User: The target is a cystatin domain-containing protein from Pyroglyphidae, possibly just one domain of it.

Target sequence: MSKPKQQDDHSKVGPICGGIAPESAEIDPNVREMVKKFQPKVEQKFGRKFQRFEPIKIRTQLVAGTNYFVKCHIGGDDYVHLRIYEPLPCMSKQPELIAIHPEMKKLNDPLDYFE

Starting minibinder: QSELEEKENMLRQIERHLKKLKRNLRRLQREFKKHKHGSKKERKRDLKNIKEAKENIKKVEKLIKEMKKKIKKVKKKEGGGHHGHHHHHHHHHQ

Predicted complex (target, then binder):
């Protein structure tokens, strides 16, 4: 899989600075559906089936397309952080799961940029 | 017309994205001006973010230009060798 344009993380974390928006619990239904399609790949990464796979928080970054940083609840007190790139429609590409944070996360872990 | 309508819808989506990128650039530029007395490191970071925003705008503007060319080609195919107008277009006014 070729990587989409990867931009160095020079965006500020926190309030709207550097193009990465603050965390939001409001997730567009279309974005929610997009994220849910990646459940099998995330399960493969962690070697287990999840009881649920529910996006609960998101941060967005405007590029030539959109980068999403997503916190998903997977059951109990376990969360995963994902980085997804959604190209513009004219690019003839599907959304791509760029990264899965290797650590299991907790509800209150901040949704920060990661590689 | 299904192909034409699809491409015109894509163009509208890309144009909305461009508007968002331009608003974000203006915000970054305003913040940079307000913090002109910030640390040297902060100002360098802000300038890099502005540069990247401008680069993304240029990329999207190029995509818009290319999509407009594709739409023109589709319209020529529908026109054939005649100068008739298609009065039954399913164009959306936006």
């Amino acid at each position: 899989m070729s990587k989409p344009k990867q931009q160095d993380d020079h965006s500020k974390v926190g309030p709207i600075c550097g193009g990465i928006a603050p965390e939001s619990a409001e997730i567009d239904p279309n974005v929610r559906e997009m994220v849910k399609k990646f459940q099998p790949k995330v399960e493969q990464k962690f070697g287990r089936k999840f009881q649920r796979f529910e996006p609960i928080k998101i941060r967005t970054q405007l590029v030539a397309g959109t980068n999403y940083f997503v916190k998903c609840h997977i059951g109990g007190d376990d969360y995963v952080h994902l980085r997804i790139y959604e190209p513009l429609p004219c690019m003839s590409k599907q959304p791509e799961l760029i990264a899965i944070h290797p650590e299991m996360k907790k509800l209150n872990d901040p949704l920060d940029y990661f590689e | 017309q299904s192909e034409l309508e699809e491409k015109e819808n894509m163009l509208r989506q890309i144009e909305r994205h461009l508007k968002k990128l331009k608003r974000n650039l203006r915000r970054l530029q305003r913040e940079f001006k307000k913090h002109k007395h910030g640390s040297k490191k902060e100002r360098k970071r802000d300038l890099k973010n502005i540069k990247e925003a401008k680069e993304n705008i240029k990329k999207v503007e190029k995509l818009i230009k290319e999509m407009k060319k594709k739409i023109k080609k589709v319209k020529k195919k529908e026109g054939g060798g005649h100068h008739g107008h298609h009065h039954h277009h399913h164009h959306h006014h936006q």

Model: All the structures and binding outcomes discussed here are computed predictions, and none comes from an assay.

User: What does K48R do to the binder?

Model: Predicted affinity is essentially unchanged. Neither Lys48 nor Arg48, on the binder's second helix, makes a lasting contact with the target, and both are positively charged. The starting design remains the reference.

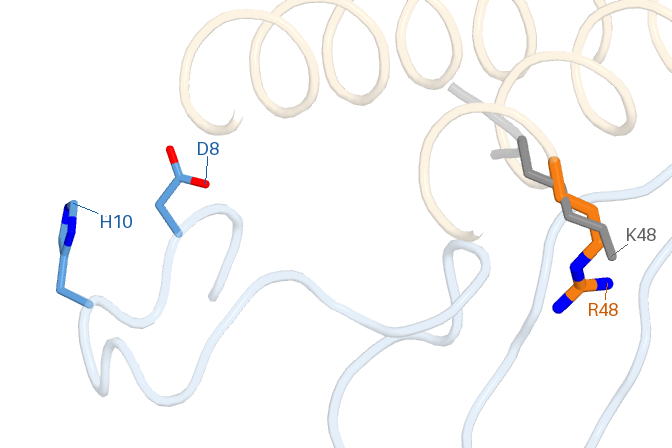
K48R near target Asp8 and His10, with the old side chain in gray, the new one in orange and target residues in blue. Only one of the repeated predictions is pictured each time, with dashes for its possible hydrogen bonds; the text goes by what most predictions agree on, which may be fewer bonds.

User: What about I14L, H17F and K48L together?

Model: This design underperforms in silico and is dropped. On the binder's first helix, His17 hydrogen-bonds to the backbone of target Val63 and Gly65. Phe17 lies against that same loop but cannot form those bonds, a plausible cost. Leu14 adds target Leu88 to its Cys90 contact, while Leu48 stays out of the interface. The binder also shifts, parting its Val60 from target Ala64, so no single substitution can be blamed.

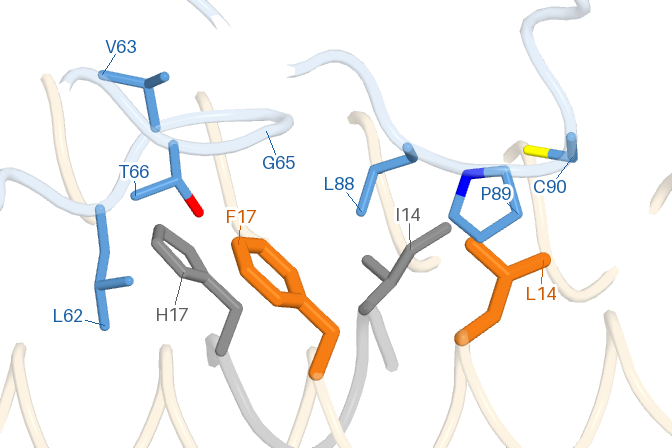
H17F and I14L with target Leu62, Val63, Gly65, Leu88 and Cys90.

User: How do M10I and H85L fare?

Model: Predicted affinity rises, and this becomes the reference. Binder Met10, on the first helix, rests against target Pro89; in an adjusted pose, Ile10 reaches Cys90 too. A branched, less flexible side chain may suit this nonpolar patch. Position 85, in the binder's histidine-rich tail, has no stable contact either way, though its contribution cannot be separated out.

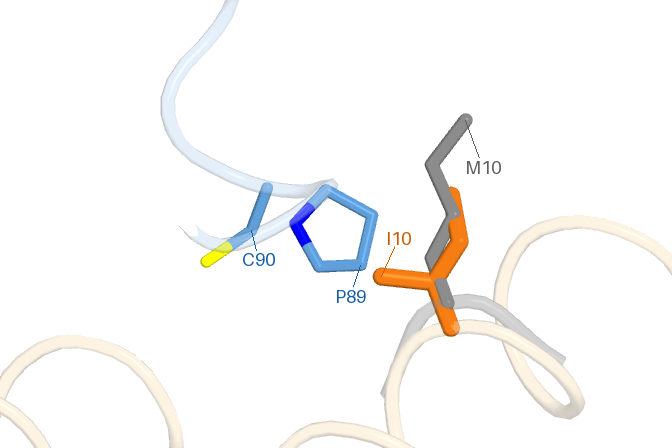
M10I beside target Pro89 and Cys90.

User: And I14V, L63A and K76I?

Model: The design ranks level with the reference, which stays. With the binder repositioned, Val14 touches target Pro89 as well as Cys90. Binder Leu63, on the second helix, lies against target Cys90 and Met91, whereas Ala63 only grazes Cys90. Binder position 76 remains uninvolved. Either the leucine's bulk is dispensable or gains and losses cancel.

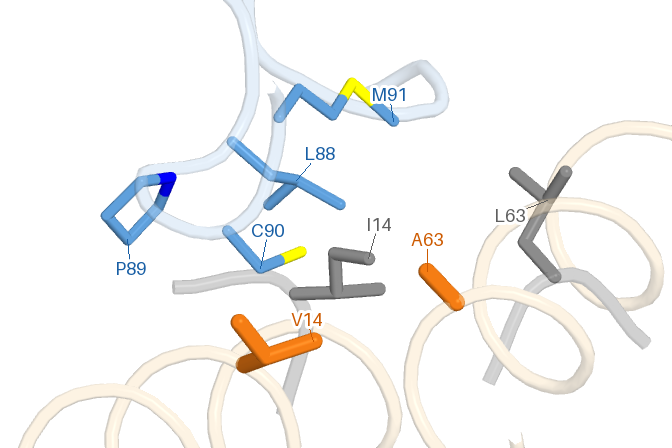
I14V and L63A with target Leu88, Pro89, Cys90 and Met91.

User: What happens with L21P and N49M?

Model: Predicted affinity falls sharply, so neither is kept. The binder docks differently: Pro21 touches target Val63 in addition to Leu21's partner, Leu62, and position 49 on the second helix leaves target Gly18 for Ile20, Gln61 and Tyr113. Proline lacks the backbone NH a helix needs and may distort the first helix, although the methionine could also be responsible.

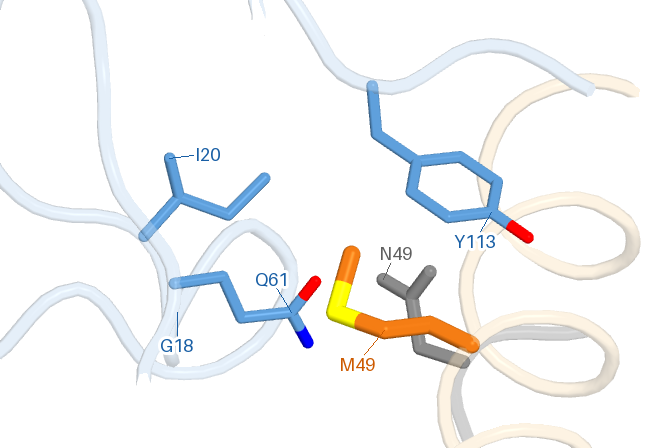
N49M with target Gly18, Ile20, Gln61 and Tyr113, the old binder overlaid on the new pose.

User: And L21W with N49Y at those same positions?

Model: The design ranks far lower and is discarded. Binder Leu21 and Asn49 sit against target Leu62 and Gly18, respectively, but with the aromatic pair no reliable binding arrangement emerges. Crowding is conceivable, though there are no trustworthy contacts to confirm it.

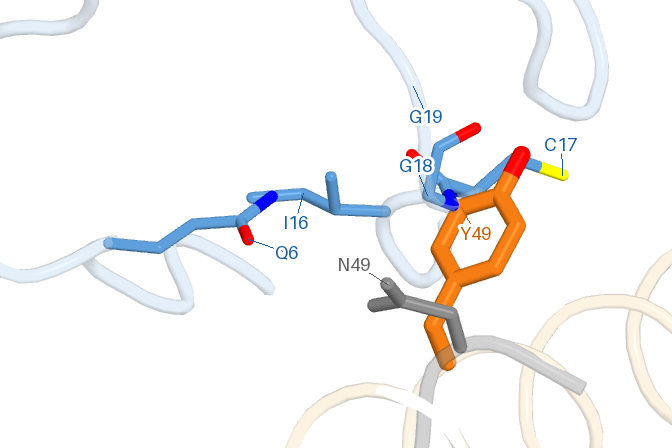
N49Y near target Ile16, Cys17, Gly18 and Gly19, the variant superimposed on the earlier design's pose.

User: What does I14Y do alone?

Model: It is predicted to destabilize the complex, so the binder keeps Ile14. Tyr14 trades the contact with target Cys90 for Leu88 and Pro89, hydrogen-bonding to the Pro89 backbone. Yet the binder moves, and its Leu63 also loses Cys90. The ring seems too bulky here for the new bond to compensate.

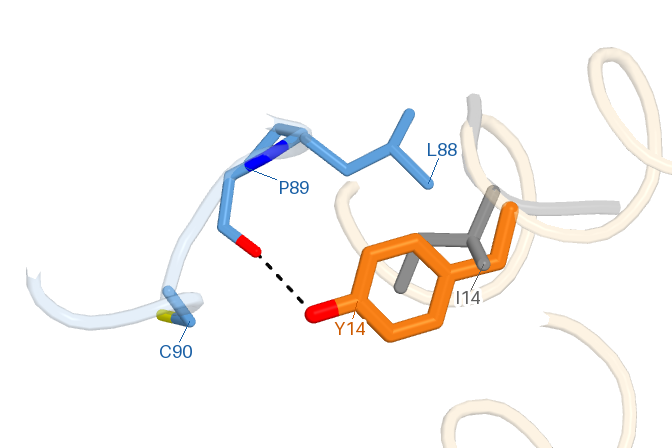
I14Y against target Leu88, Pro89 and Cys90.

User: How about E55D, L63N and M67P?

Model: This design underperforms badly in silico and is set aside. Binder Asn63 only brushes target Cys90 and Met91, Pro67 loses methionine's light touch on Cys90, and Ile10 slips off Cys90 as well. Binder position 55 stays clear of the target. A polar amide at a nonpolar patch and a proline within the second helix are both likely liabilities.

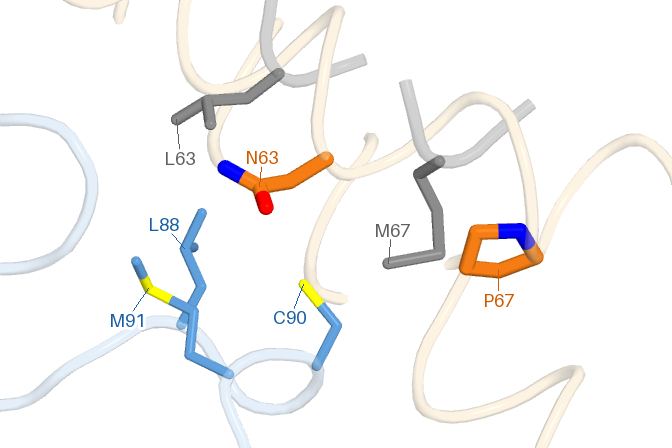
L63N and M67P with target Leu88, Cys90 and Met91.

User: And E55N by itself?

Model: Predicted affinity holds steady, and the reference stands. The pose moves, but neither binder Glu55 nor Asn55 engages the target consistently, so the negative charge appears unnecessary.

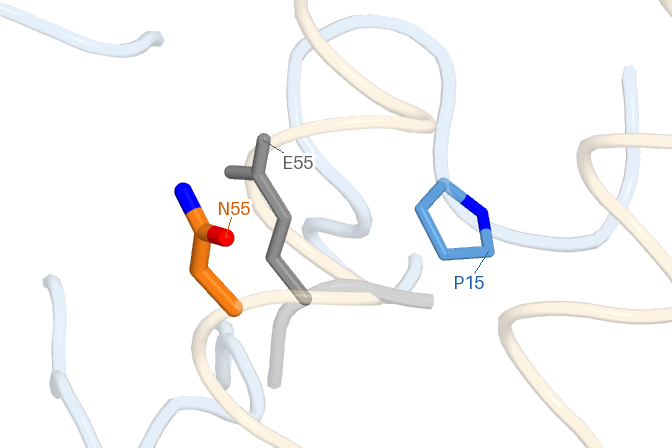
E55N near target Pro15.

User: What comes of H17L, E52Y and H93R?

Model: Together they are predicted to destabilize the complex severely, and none is retained. Binder Leu17 touches target Leu62 and Leu88 but forfeits histidine's backbone hydrogen bonds. On the second helix, Tyr52 makes new contact with target Val63 and hydrogen-bonds to target Asn67, while the tail's Arg93 finds no partner. The shift pulls binder Ile10 and Gln13 off target Pro89. As with Phe17, losing the histidine's bonds is a reasonable but unisolated suspect.

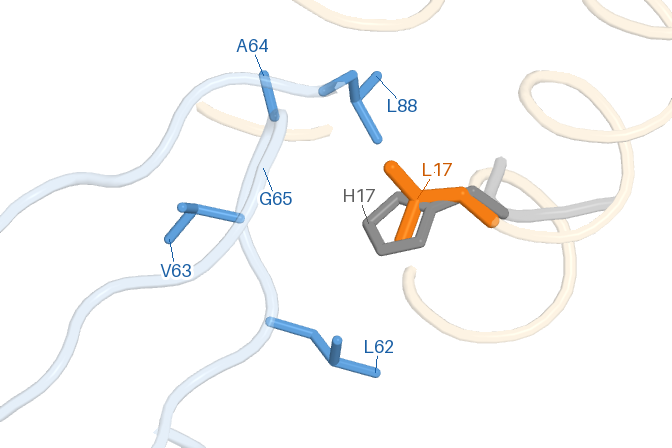
H17L with target Leu62, Val63, Gly65 and Leu88, the old binder overlaid on the new pose.

User: What about E52D?

Model: It ranks about the same and is not adopted. Aspartate keeps the charge on a shorter side chain, and despite some movement of the binder, neither residue settles against the target.

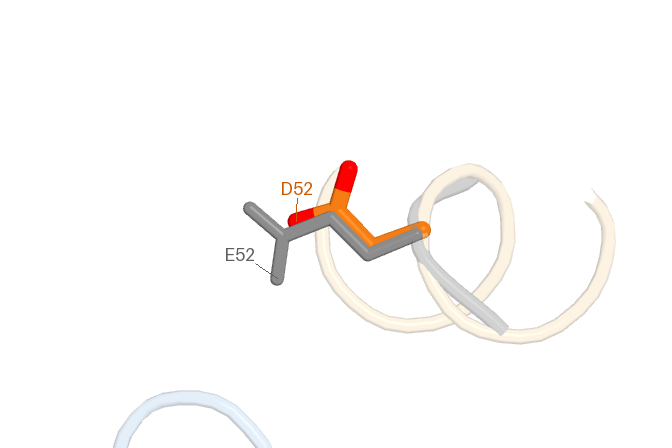
E52D, with the old binder overlaid on the new pose and no target residue near enough to draw.

User: What is the effect of N24L?

Model: The design outperforms the reference in silico and replaces it. Binder Asn24, on the first helix, only skims target Leu62. In a shifted pose, Leu24 nestles against both Leu62 and Gly19. This substitution comes alone, so the gain is its own, probably because leucine covers nonpolar surface that a polar amide suits poorly.

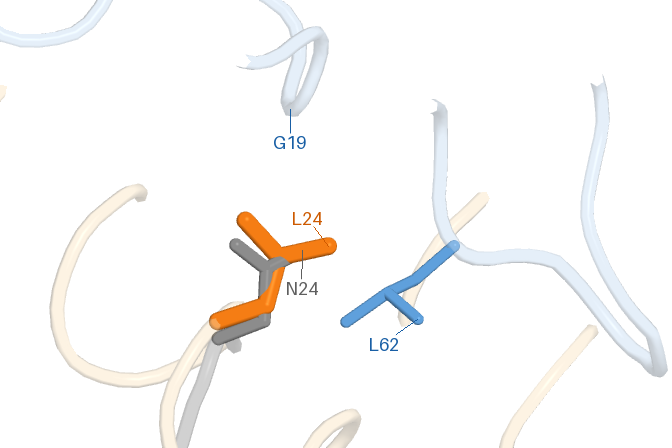
N24L beside target Gly19 and Leu62.

User: How do L21S, N49L and V60F do?

Model: Predicted affinity falls steeply, leaving the reference in place. In that reference, binder Leu21 meets target Leu62 and Val63, Asn49 meets Gly18, and Val60 meets Ala64. The variant yields no dependable pose. Serine may give up nonpolar contact and phenylalanine may crowd the target loop, but both ideas are conjecture.

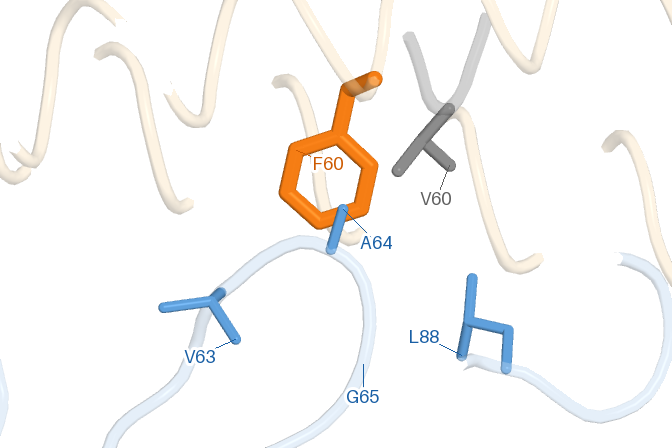
V60F with target Val63, Ala64, Gly65 and Leu88.

User: And I14A, L63A and H89A?

Model: The combination is predicted to stabilize the complex and becomes the reference. Binder Ala14 only lightly touches target Leu88 and Cys90, Ala63 keeps Met91 but gives up Cys90, and the tail's position 89 remains unengaged. As the binder resettles, its Lys20 gains target Leu62 and its Asn56 gains side-by-side contact with Ala64, while its Gln13 leaves Pro89. Smaller side chains may let the helices seat better. L63A also appears in the neutral design with Val14, so it is no guarantee of a gain.

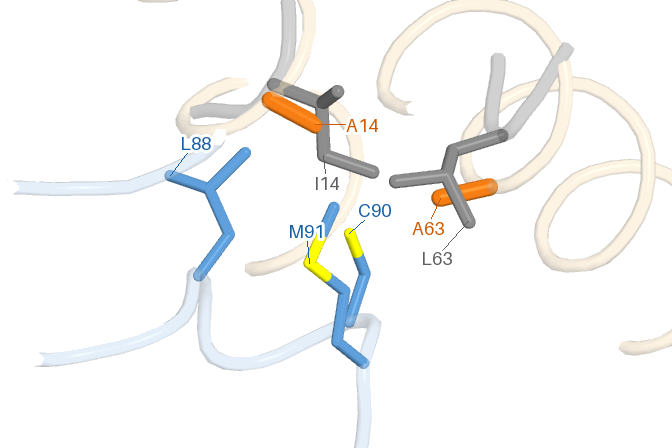
L63A and I14A with target Leu88, Cys90 and Met91.

User: What does V60T change?

Model: Predicted affinity stays about where it is, so Val60 remains. That binder valine now touches target Ala64 and Leu88; threonine retains only Leu88. Its similar size and branching may explain why the added hydroxyl is tolerated.

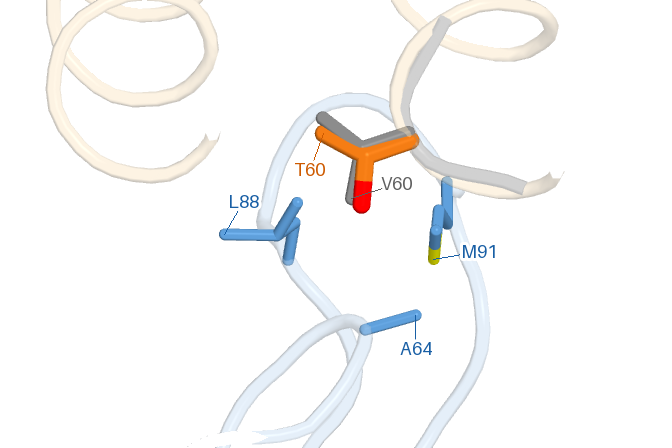
V60T with target Ala64, Leu88 and Met91, the old binder overlaid on the new pose.

User: What about L21F with N56A?

Model: The design ranks much lower and is not carried forward. Binder Phe21 adds target Cys17 to its Leu62 and Val63 contacts, but binder Leu24 loses Gly19. On the second helix, Ala56 still touches target Ala64, yet lacks asparagine's hydrogen bond to that backbone and its contact with Val63. The larger ring, the missing bond or both could account for the drop.

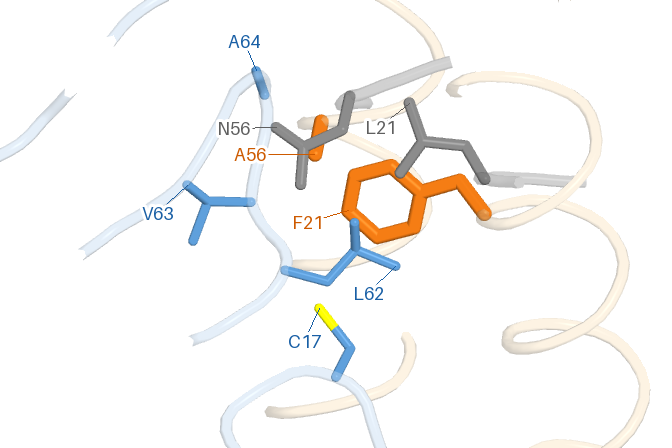
L21F and N56A with target Cys17, Leu62, Val63 and Ala64.

User: Which design is best overall, and what does this target want from a binder?

Model: The best carries M10I, I14A, N24L, L63A, H85L and H89A. It ranks far higher than the start, with a confidently predicted interface.

Final sequence: QSELEEKENILRQAERHLKKLKRLLRRLQREFKKHKHGSKKERKRDLKNIKEAKENIKKVEKAIKEMKKKIKKVKKKEGGGHHGLHHHAHHHHQ

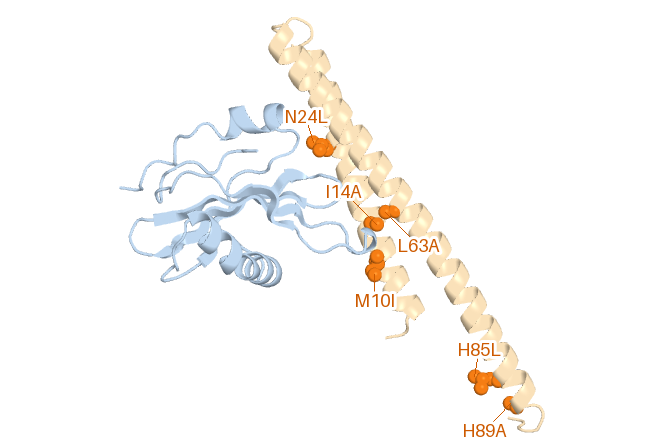
The whole final complex, with the target pale blue, the binder pale orange and side chains that differ from the start as orange spheres.

The predictions favor polar anchors surrounded by modestly sized nonpolar side chains. Binder His17 hydrogen-bonds to the backbone of target Val63 and Gly65, Asn56 to that of Ala64, and Asn49 to that of Ile16. Binder Leu21 and Leu24 cover target Leu62 alongside Lys20, while Lys59 and Val60 flank target Ala64. Every design replacing binder His17, Leu21, Asn49 or Asn56 ranks lower, though always with other substitutions present.

Around target Leu88 to Met91, the predictions favor isoleucine at binder position 10 and alanines at 14 and 63, with Met67 resting on target Cys90. Conservative changes at binder positions 48, 52, 55 and 60 make little difference. The models argue against tyrosine at binder position 14 and, less directly, against aromatics at 21, asparagine at 63, prolines within the helices and trading backbone hydrogen bonds for extra nonpolar contact.